Mutational analysis of a nanobody designed against a DksA/TraR zinc finger protein

The target is a zinc finger DksA/TraR C4-type domain-containing protein from the Terrabacteria group.

Target sequence: MEATKISELRRALEQRQTEIQAEVDRMGDEIRSIGQDQGDEKGSLGNHFAEDGTNVTEAERLSTIGDDLREVLAQIEGAIGRLDDGTYGACQRCGKPINPERLEAFPYVAYDIDCQTILERENALRAGR

Starting nanobody binder, numbered sequentially along the chain: QVQLQESGGGLVQAGGSLRLSCAASGNVLFINAVGWYRQAPGKERELVASIILLGGTNYADSVKGRFTISRDNAKNTVYLQMNSLKPEDTAVYYCAALSPLNTYAPVWSDSSLQYWGQGTQVTVSS

This is the structural model for those sequences.
Amino acid sequence: MEATKISELRRALEQRQTEIQAEVDRMGDEIRSIGQDQGDEKGSLGNHFAEDGTNVTEAERLSTIGDDLREVLAQIEGAIGRLDDGTYGACQRCGKPINPERLEAFPYVAYDIDCQTILERENALRAGR
Amino acid sequence: QVQLQESGGGLVQAGGSLRLSCAASGNVLFINAVGWYRQAPGKERELVASIILLGGTNYADSVKGRFTISRDNAKNTVYLQMNSLKPEDTAVYYCAALSPLNTYAPVWSDSSLQYWGQGTQVTVSS
Repeated sequence: MEATKISELRRALEQRQTEIQAEVDRMGDEIRSIGQDQGDEKGSLGNHFAEDGTNVTEAERLSTIGDDLREVLAQIEGAIGRLDDGTYGACQRCGKPINPERLEAFPYVAYDIDCQTILERENALRAGR
Repeated sequence: QVQLQESGGGLVQAGGSLRLSCAASGNVLFINAVGWYRQAPGKERELVASIILLGGTNYADSVKGRFTISRDNAKNTVYLQMNSLKPEDTAVYYCAALSPLNTYAPVWSDSSLQYWGQGTQVTVSS
């Protein structure tokens, strides 16, 4: 891969990483704000179940979204590392070139589609599915 | 997590132009790429144009040179500019988005397209 293309791809991945990290940080602040509201609770009875349940459900939703975004961040970090060590574009399981169309759509993937499918199937079998 | 809404469809004479919009809301950082699909009555749905967040555009041969896909990041909106419209372009047009996490499915497959709009009708009269 040409040095100019590597530099441009690295910049694009770093920009995406910055955007996703900012959103993860914003969501973390929002989750902490929900916790502060709950810590101010007084009284032991009344209408608190509905409001507490709503706050818990919102915090769980934000936490789930945040976990997904952190997964993308981890994949981006791995891809930047492969750009740095010259292994970008090669499947990290089988060594074959990753399909260019796949890399265009998902520049952070470490595996070709066949190997990715195998790894997902292996994870599902470990979970008893 | 992401909601897509199309707009801009309608009735136009052959040779005319329309611009479709696909507005994204919710957690838009889950949008890795957007594709425009169309389905005419009695036909299979087909990918017409696609735009990838970090890169290029692609077009079906039947619309190359006539349709242009573009993106406005500030509005989280993808556009399809349709020029030189023909009666055979008549269809319901849908936007759909690739999830950044469904990397175990082929690009533009049903498994990788988790978010769909409700569709907008485009009708091109002779």

All structures and binding changes described here are computational predictions, not experimental observations.

1. For the Tyr104Asn variant, predicted binding to the target is essentially unchanged. In the binder's CDR3, Tyr104 lies against target Glu120 and forms a backbone hydrogen bond to target Thr117. The smaller asparagine keeps the Glu120 contact but loses the bond, and other contacts shift across the binder's loops. The aromatic ring appears dispensable, and the starting design remains the running best.

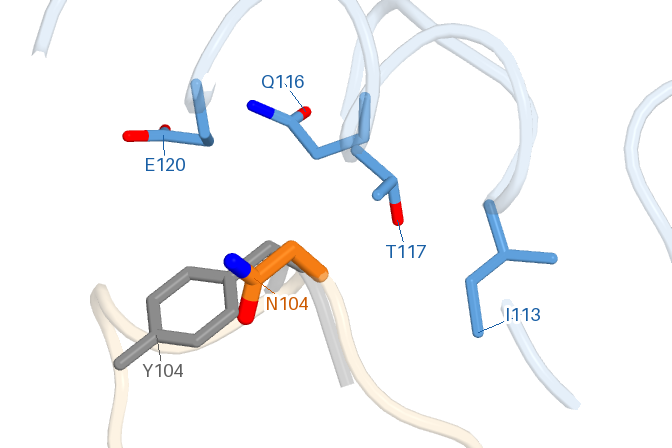
Tyr104Asn beside target Ile113, Gln116, Thr117 and Glu120, with the old side chain in gray, the new one in orange and target residues in blue. In every panel, a dashed line is a polar contact in that particular model; some don't hold up in repeat predictions, and the text doesn't count them.

2. In silico, the affinity of the Leu54Glu/Pro100Arg variant falls steeply relative to the running best. Before mutation, binder Leu54 in CDR2 touches target Ala12 and Pro107, while binder Pro100 in CDR3 meets target Val72 and hydrogen-bonds through its backbone to target Tyr108. The variant cannot be placed reliably on the target. Charged side chains may be poorly suited to these largely nonpolar contacts, but their separate effects are unknown, and both mutations are dropped.

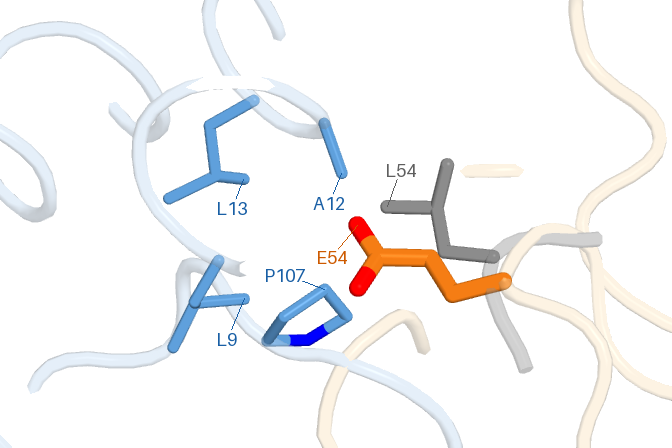
Leu54Glu, superimposed on the earlier design's pose, with target Leu9, Ala12, Leu13 and Pro107.

3. All told, the Tyr104Phe variant is expected to bind about as well as the running best. Without its hydroxyl, the ring still rests on target Glu120, although the backbone bond to target Thr117 disappears. Binder Val107 gains a contact with target Glu101. The hydroxyl seems to contribute little overall, and the mutation is not retained.

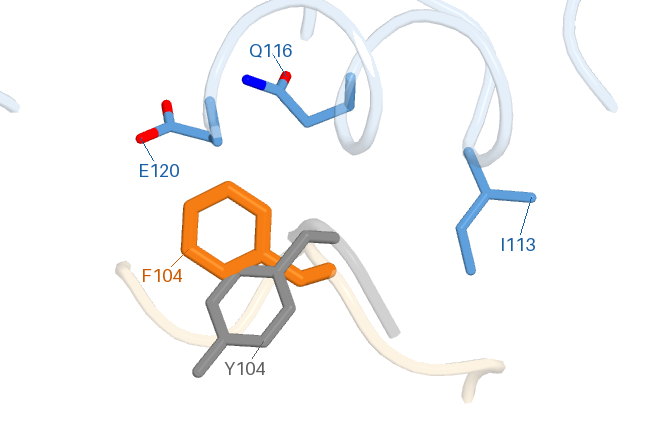
Tyr104Phe with target Ile113, Gln116 and Glu120.

4. For the Pro106Arg variant, modelled binding persists at about the same level. Proline at this CDR3 position only grazes target Ile113, and arginine does likewise. Tolerance of so different a side chain suggests a position at the margin of the interface. The starting design stays in place.

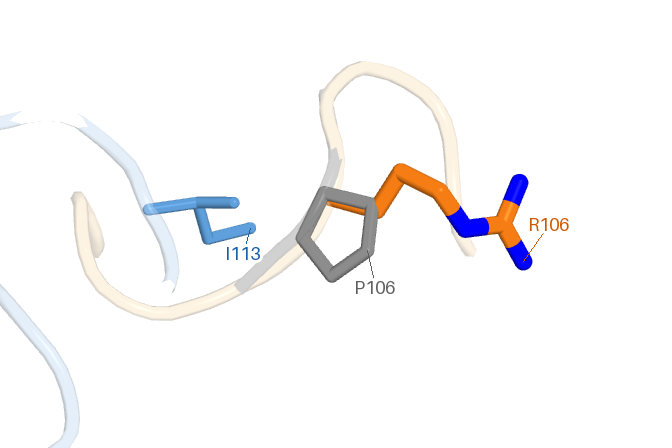
Pro106Arg near target Ile113.

5. The computed affinity of the Leu54Asn variant declines sharply relative to the running best. A polar amide replaces the binder leucine that contacts target Ala12 and Pro107, and no dependable binding geometry emerges. Loss of nonpolar packing may contribute in this background, though there are no new contacts to check that against. The mutation is discarded.

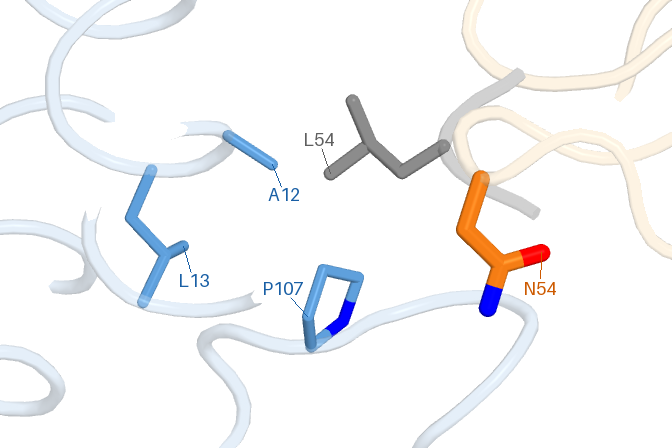
Leu54Asn with target Ala12, Leu13 and Pro107.

6. Overall, the Leu29Tyr/Tyr104Glu variant is predicted to bind more weakly. In CDR1, binder Tyr29 preserves leucine's backbone bond to target Arg16 and its contacts with target Ile20 and Glu23, while adding packing against target Glu19 and a hydrogen bond to target Arg26. Binder Glu104 touches target Thr117 without hydrogen-bonding to it and brings a negative charge close to target Glu120. Binder Asn32 trades its bond to the backbone of target Ala105 for contact with target Tyr108. Charge repulsion plausibly outweighs the gains at position 29, but neither mutation is tested alone, and neither is kept.

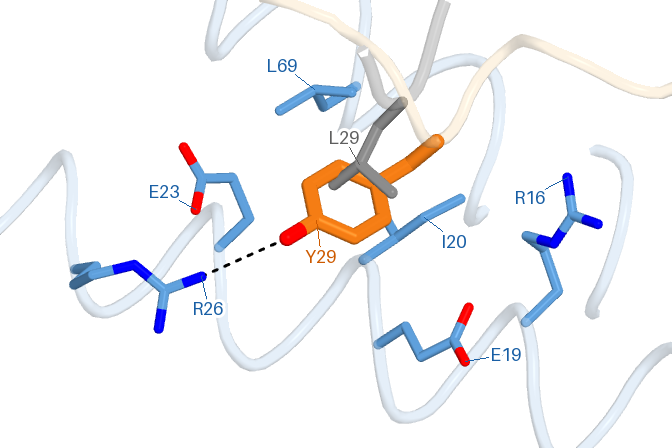
Leu29Tyr among target Arg16, Glu19, Ile20, Glu23, Arg26 and Leu69.

7. For the Ala33Gly variant, predicted binding improves. Neither residue at this CDR1 position makes a persistent contact with the target. Elsewhere, binder Asn27 gains a hydrogen bond to target Glu23 and binder Val107 meets target Glu101, while binder Leu101 loses contact with target Glu71 and Val72. The benefit is presumably indirect, perhaps because glycine lets the loop settle differently. This variant becomes the running best.

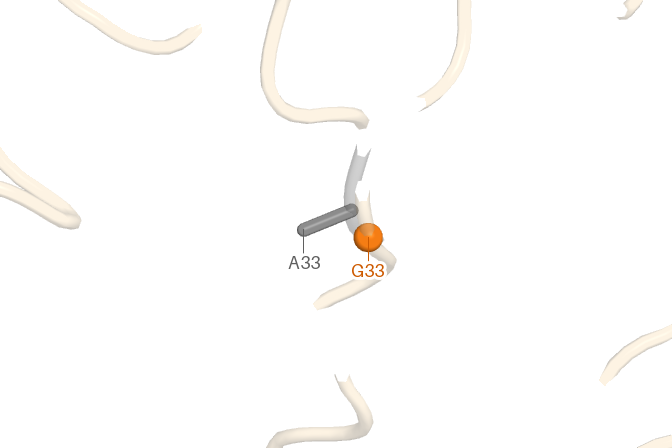
Ala33Gly, with no target residue near enough to be shown.

8. In silico, the affinity of the Leu54Thr variant is on par with the running best. Binder Leu54 now leans only on target Pro107, and threonine has no lasting target contact. That packing therefore seems unnecessary here, in contrast to what Leu54Asn suggests. Side-chain shape or the new Gly33 background could matter, but the contacts do not resolve the difference. Leucine is retained.

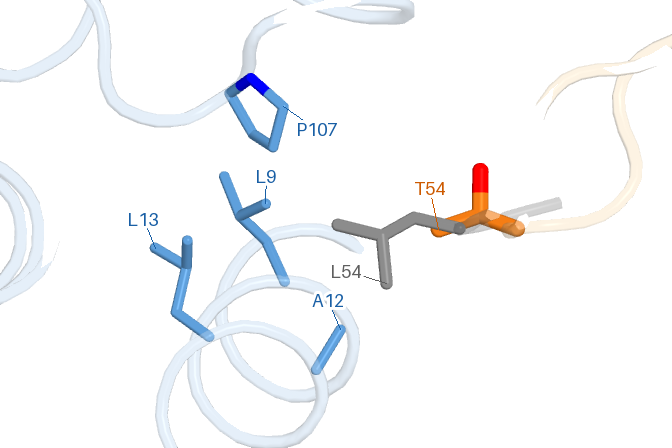
Leu54Thr with target Leu9, Ala12, Leu13 and Pro107.

9. Taken as a whole, the Leu98Met/Tyr104Lys variant is expected to bind more weakly. In CDR3, binder Leu98 only brushes target Ala105, whereas methionine reaches target Phe106. Lysine gives up tyrosine's packing against target Glu120 and forms no salt bridge with it, despite the opposite charge. Hydrogen bonds from binder Ile31 to target Arg16 and from binder Asn32 to target Tyr108 are also lost. These losses may explain the decline, which cannot be assigned to either mutation, and the pair is set aside.

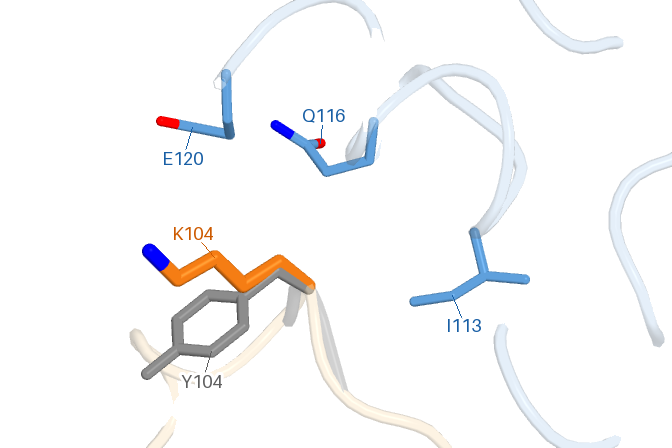
Tyr104Lys with target Ile113, Gln116 and Glu120.

10. For the Tyr104Asn/Ala105Gly variant, modelled binding strengthens. At this stage binder Tyr104 simply packs against target Glu120. Asparagine keeps that contact, adds a hydrogen bond to the same residue and restores the backbone bond to target Thr117. Binder Gly105, like the alanine it replaces, scarcely reaches target Arg102 and Ile113. Binder Leu98 now meets target Phe106, and binder Leu101 regains target Glu71 and Val72. Because Tyr104Asn alone is neutral in the starting design, the amide may need the freedom supplied by Gly105, Gly33 or both. Both new mutations join Ala33Gly in the running best.

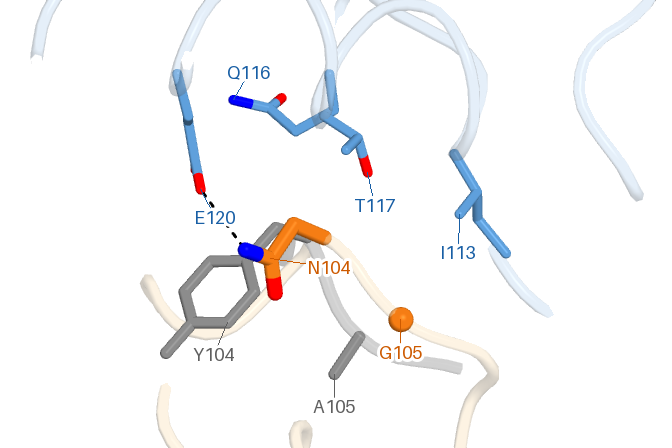
Tyr104Asn/Ala105Gly with target Ile113, Gln116, Thr117 and Glu120.

11. The computed affinity of the Thr103Ser/Asn104Val variant declines relative to the running best. In CDR3, serine keeps threonine's backbone bond to target Arg102 and its contact with target Phe106 but, lacking the methyl group, no longer reaches target Val109. Valine lies against target Gln116 and Glu120 without asparagine's hydrogen bonds. Binder Pro106 and Val107 also lose contact with target Ile113 and Arg102, respectively, while binder Asn27 gains target Ile65. Lost packing, lost hydrogen bonding or both could be responsible, and the variant is dropped.

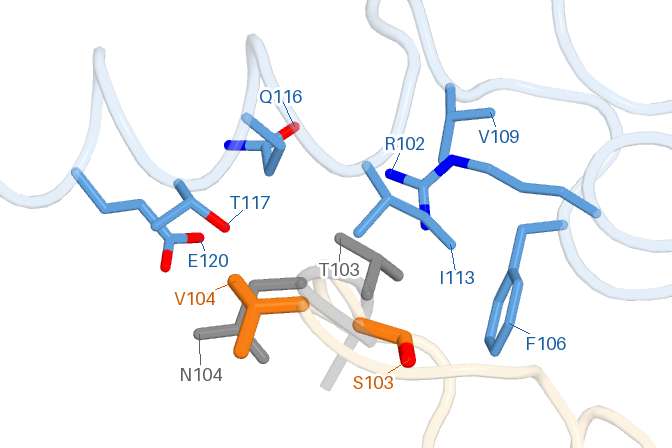
Thr103Ser/Asn104Val with target Arg102, Phe106, Val109, Gln116, Thr117 and Glu120.

12. All told, the Leu54Arg/Val107Pro variant is predicted to bind less tightly. Arginine exchanges leucine's packing against target Pro107 for glancing contacts. In CDR3, proline retains valine's contacts with target Glu101, Arg102 and Ala105. Binder Asn32 gains a hydrogen bond to target Arg16, but it and binder Leu98 both leave target Phe106, and binder Asn104 loses its bond to target Thr117. Either the long charged side chain or the stiffer backbone might displace the loops. Neither mutation is carried forward.

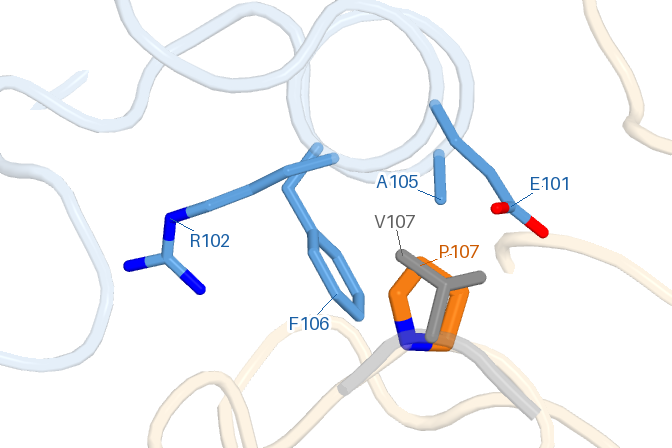
Val107Pro with target Glu101, Arg102, Ala105 and Phe106.

13. For the Leu98Lys/Pro100Arg variant, predicted binding deteriorates severely. In the running best, binder Leu98 sits against target Phe106, and binder Pro100 contacts target Val72 while its backbone bonds to target Tyr108. The variant yields no trustworthy pose, possibly because burying positive charges on this nonpolar surface is costly. Both variants containing Pro100Arg fare very poorly, although that mutation is never isolated. The running best is unchanged.

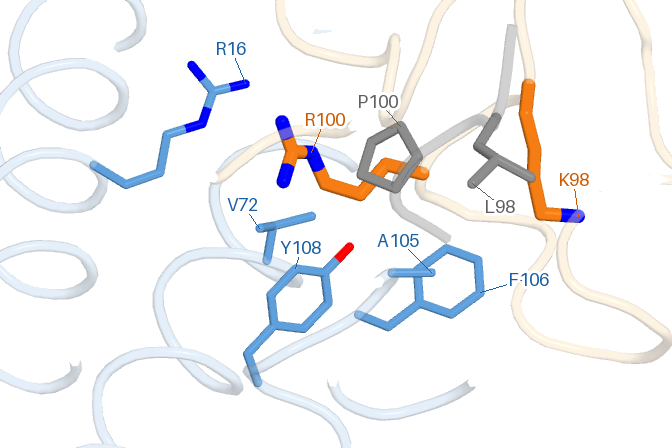
Leu98Lys/Pro100Arg with target Arg16, Val72, Ala105, Phe106 and Tyr108.

14. In silico, the affinity of the Ile52Ala variant improves over the running best. Alanine at this CDR2 position keeps isoleucine's contacts with target Glu104 and Ala105. Binder Leu53 and Leu54 now form backbone-to-backbone hydrogen bonds with target Glu104, and Leu53 shifts its packing from target Arg16 to target Ala105. The smaller side chain probably lets the main chains approach each other. This seems to outweigh the lost contacts of binder Pro106 with target Ile113 and binder Val107 with target Ala105. The mutation enters the running best.

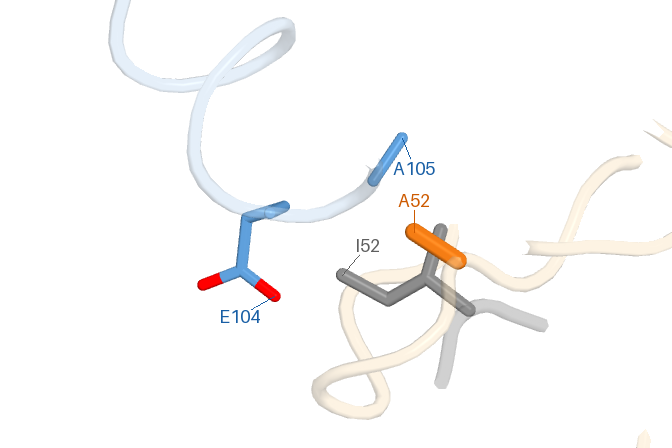
Ile52Ala with target Glu104 and Ala105.

15. On balance, the Pro106Met variant is expected to bind much like the running best. Methionine rests against target Ile113, which the binder's proline hardly reaches, yet the added contact brings no evident benefit. As with Pro106Arg, the position appears permissive, and proline stays.

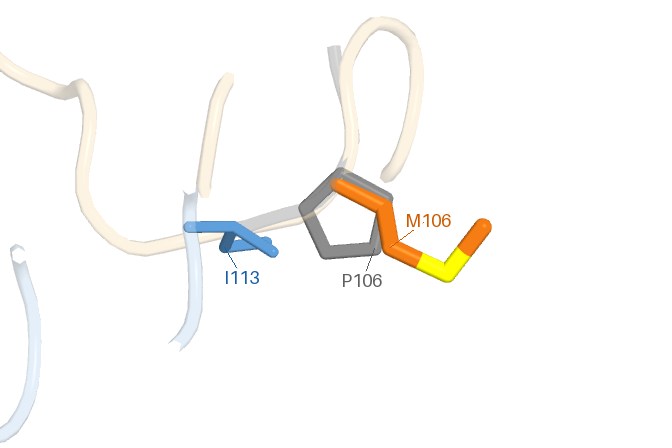
Pro106Met near target Ile113.

The best design overall is Ala33Gly/Ile52Ala/Tyr104Asn/Ala105Gly. Its predicted binding is far better than that of the starting nanobody, and its interface is modelled with confidence.

Final sequence: QVQLQESGGGLVQAGGSLRLSCAASGNVLFINGVGWYRQAPGKERELVASIALLGGTNYADSVKGRFTISRDNAKNTVYLQMNSLKPEDTAVYYCAALSPLNTNGPVWSDSSLQYWGQGTQVTVSS

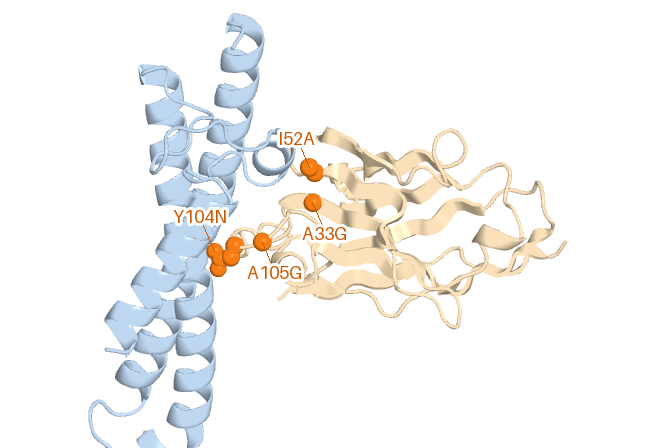
The whole final complex, with the target in pale blue, the binder in pale orange and side chains that differ from the start as orange spheres.

The predictions favor a binder that combines nonpolar packing with close backbone hydrogen bonding. In CDR1, binder Leu29 and Phe30 cover the target helices around Ile20, Ile65 and Leu69. The backbones of binder Leu29 and Ile31 bond to target Arg16, binder Asn27 bonds to target Glu23, and binder Asn32 bonds to target Ala105 and Tyr108. In CDR3, uncharged binder Leu98, Pro100, Leu101 and Thr103 cover target Val72, Phe106 and Val109. Support for these side chains comes from modelled contacts and, for some, paired mutations.

Every predicted gain involves smaller binder residues. The favored choices are glycine at 33, alanine at 52, where the CDR2 backbone meets target Glu104, and a neutral asparagine at 104 together with glycine at 105, near target Thr117 and Glu120. Binder position 106 accepts proline, arginine or methionine. Position 54 accepts leucine or, in the Gly33 background, threonine, whereas asparagine is strongly disfavored in the starting design. The predictions also argue against charged residues at binder positions 54, 98, 100 and 104 and against Thr103Ser/Asn104Val, although this evidence comes entirely from double mutants.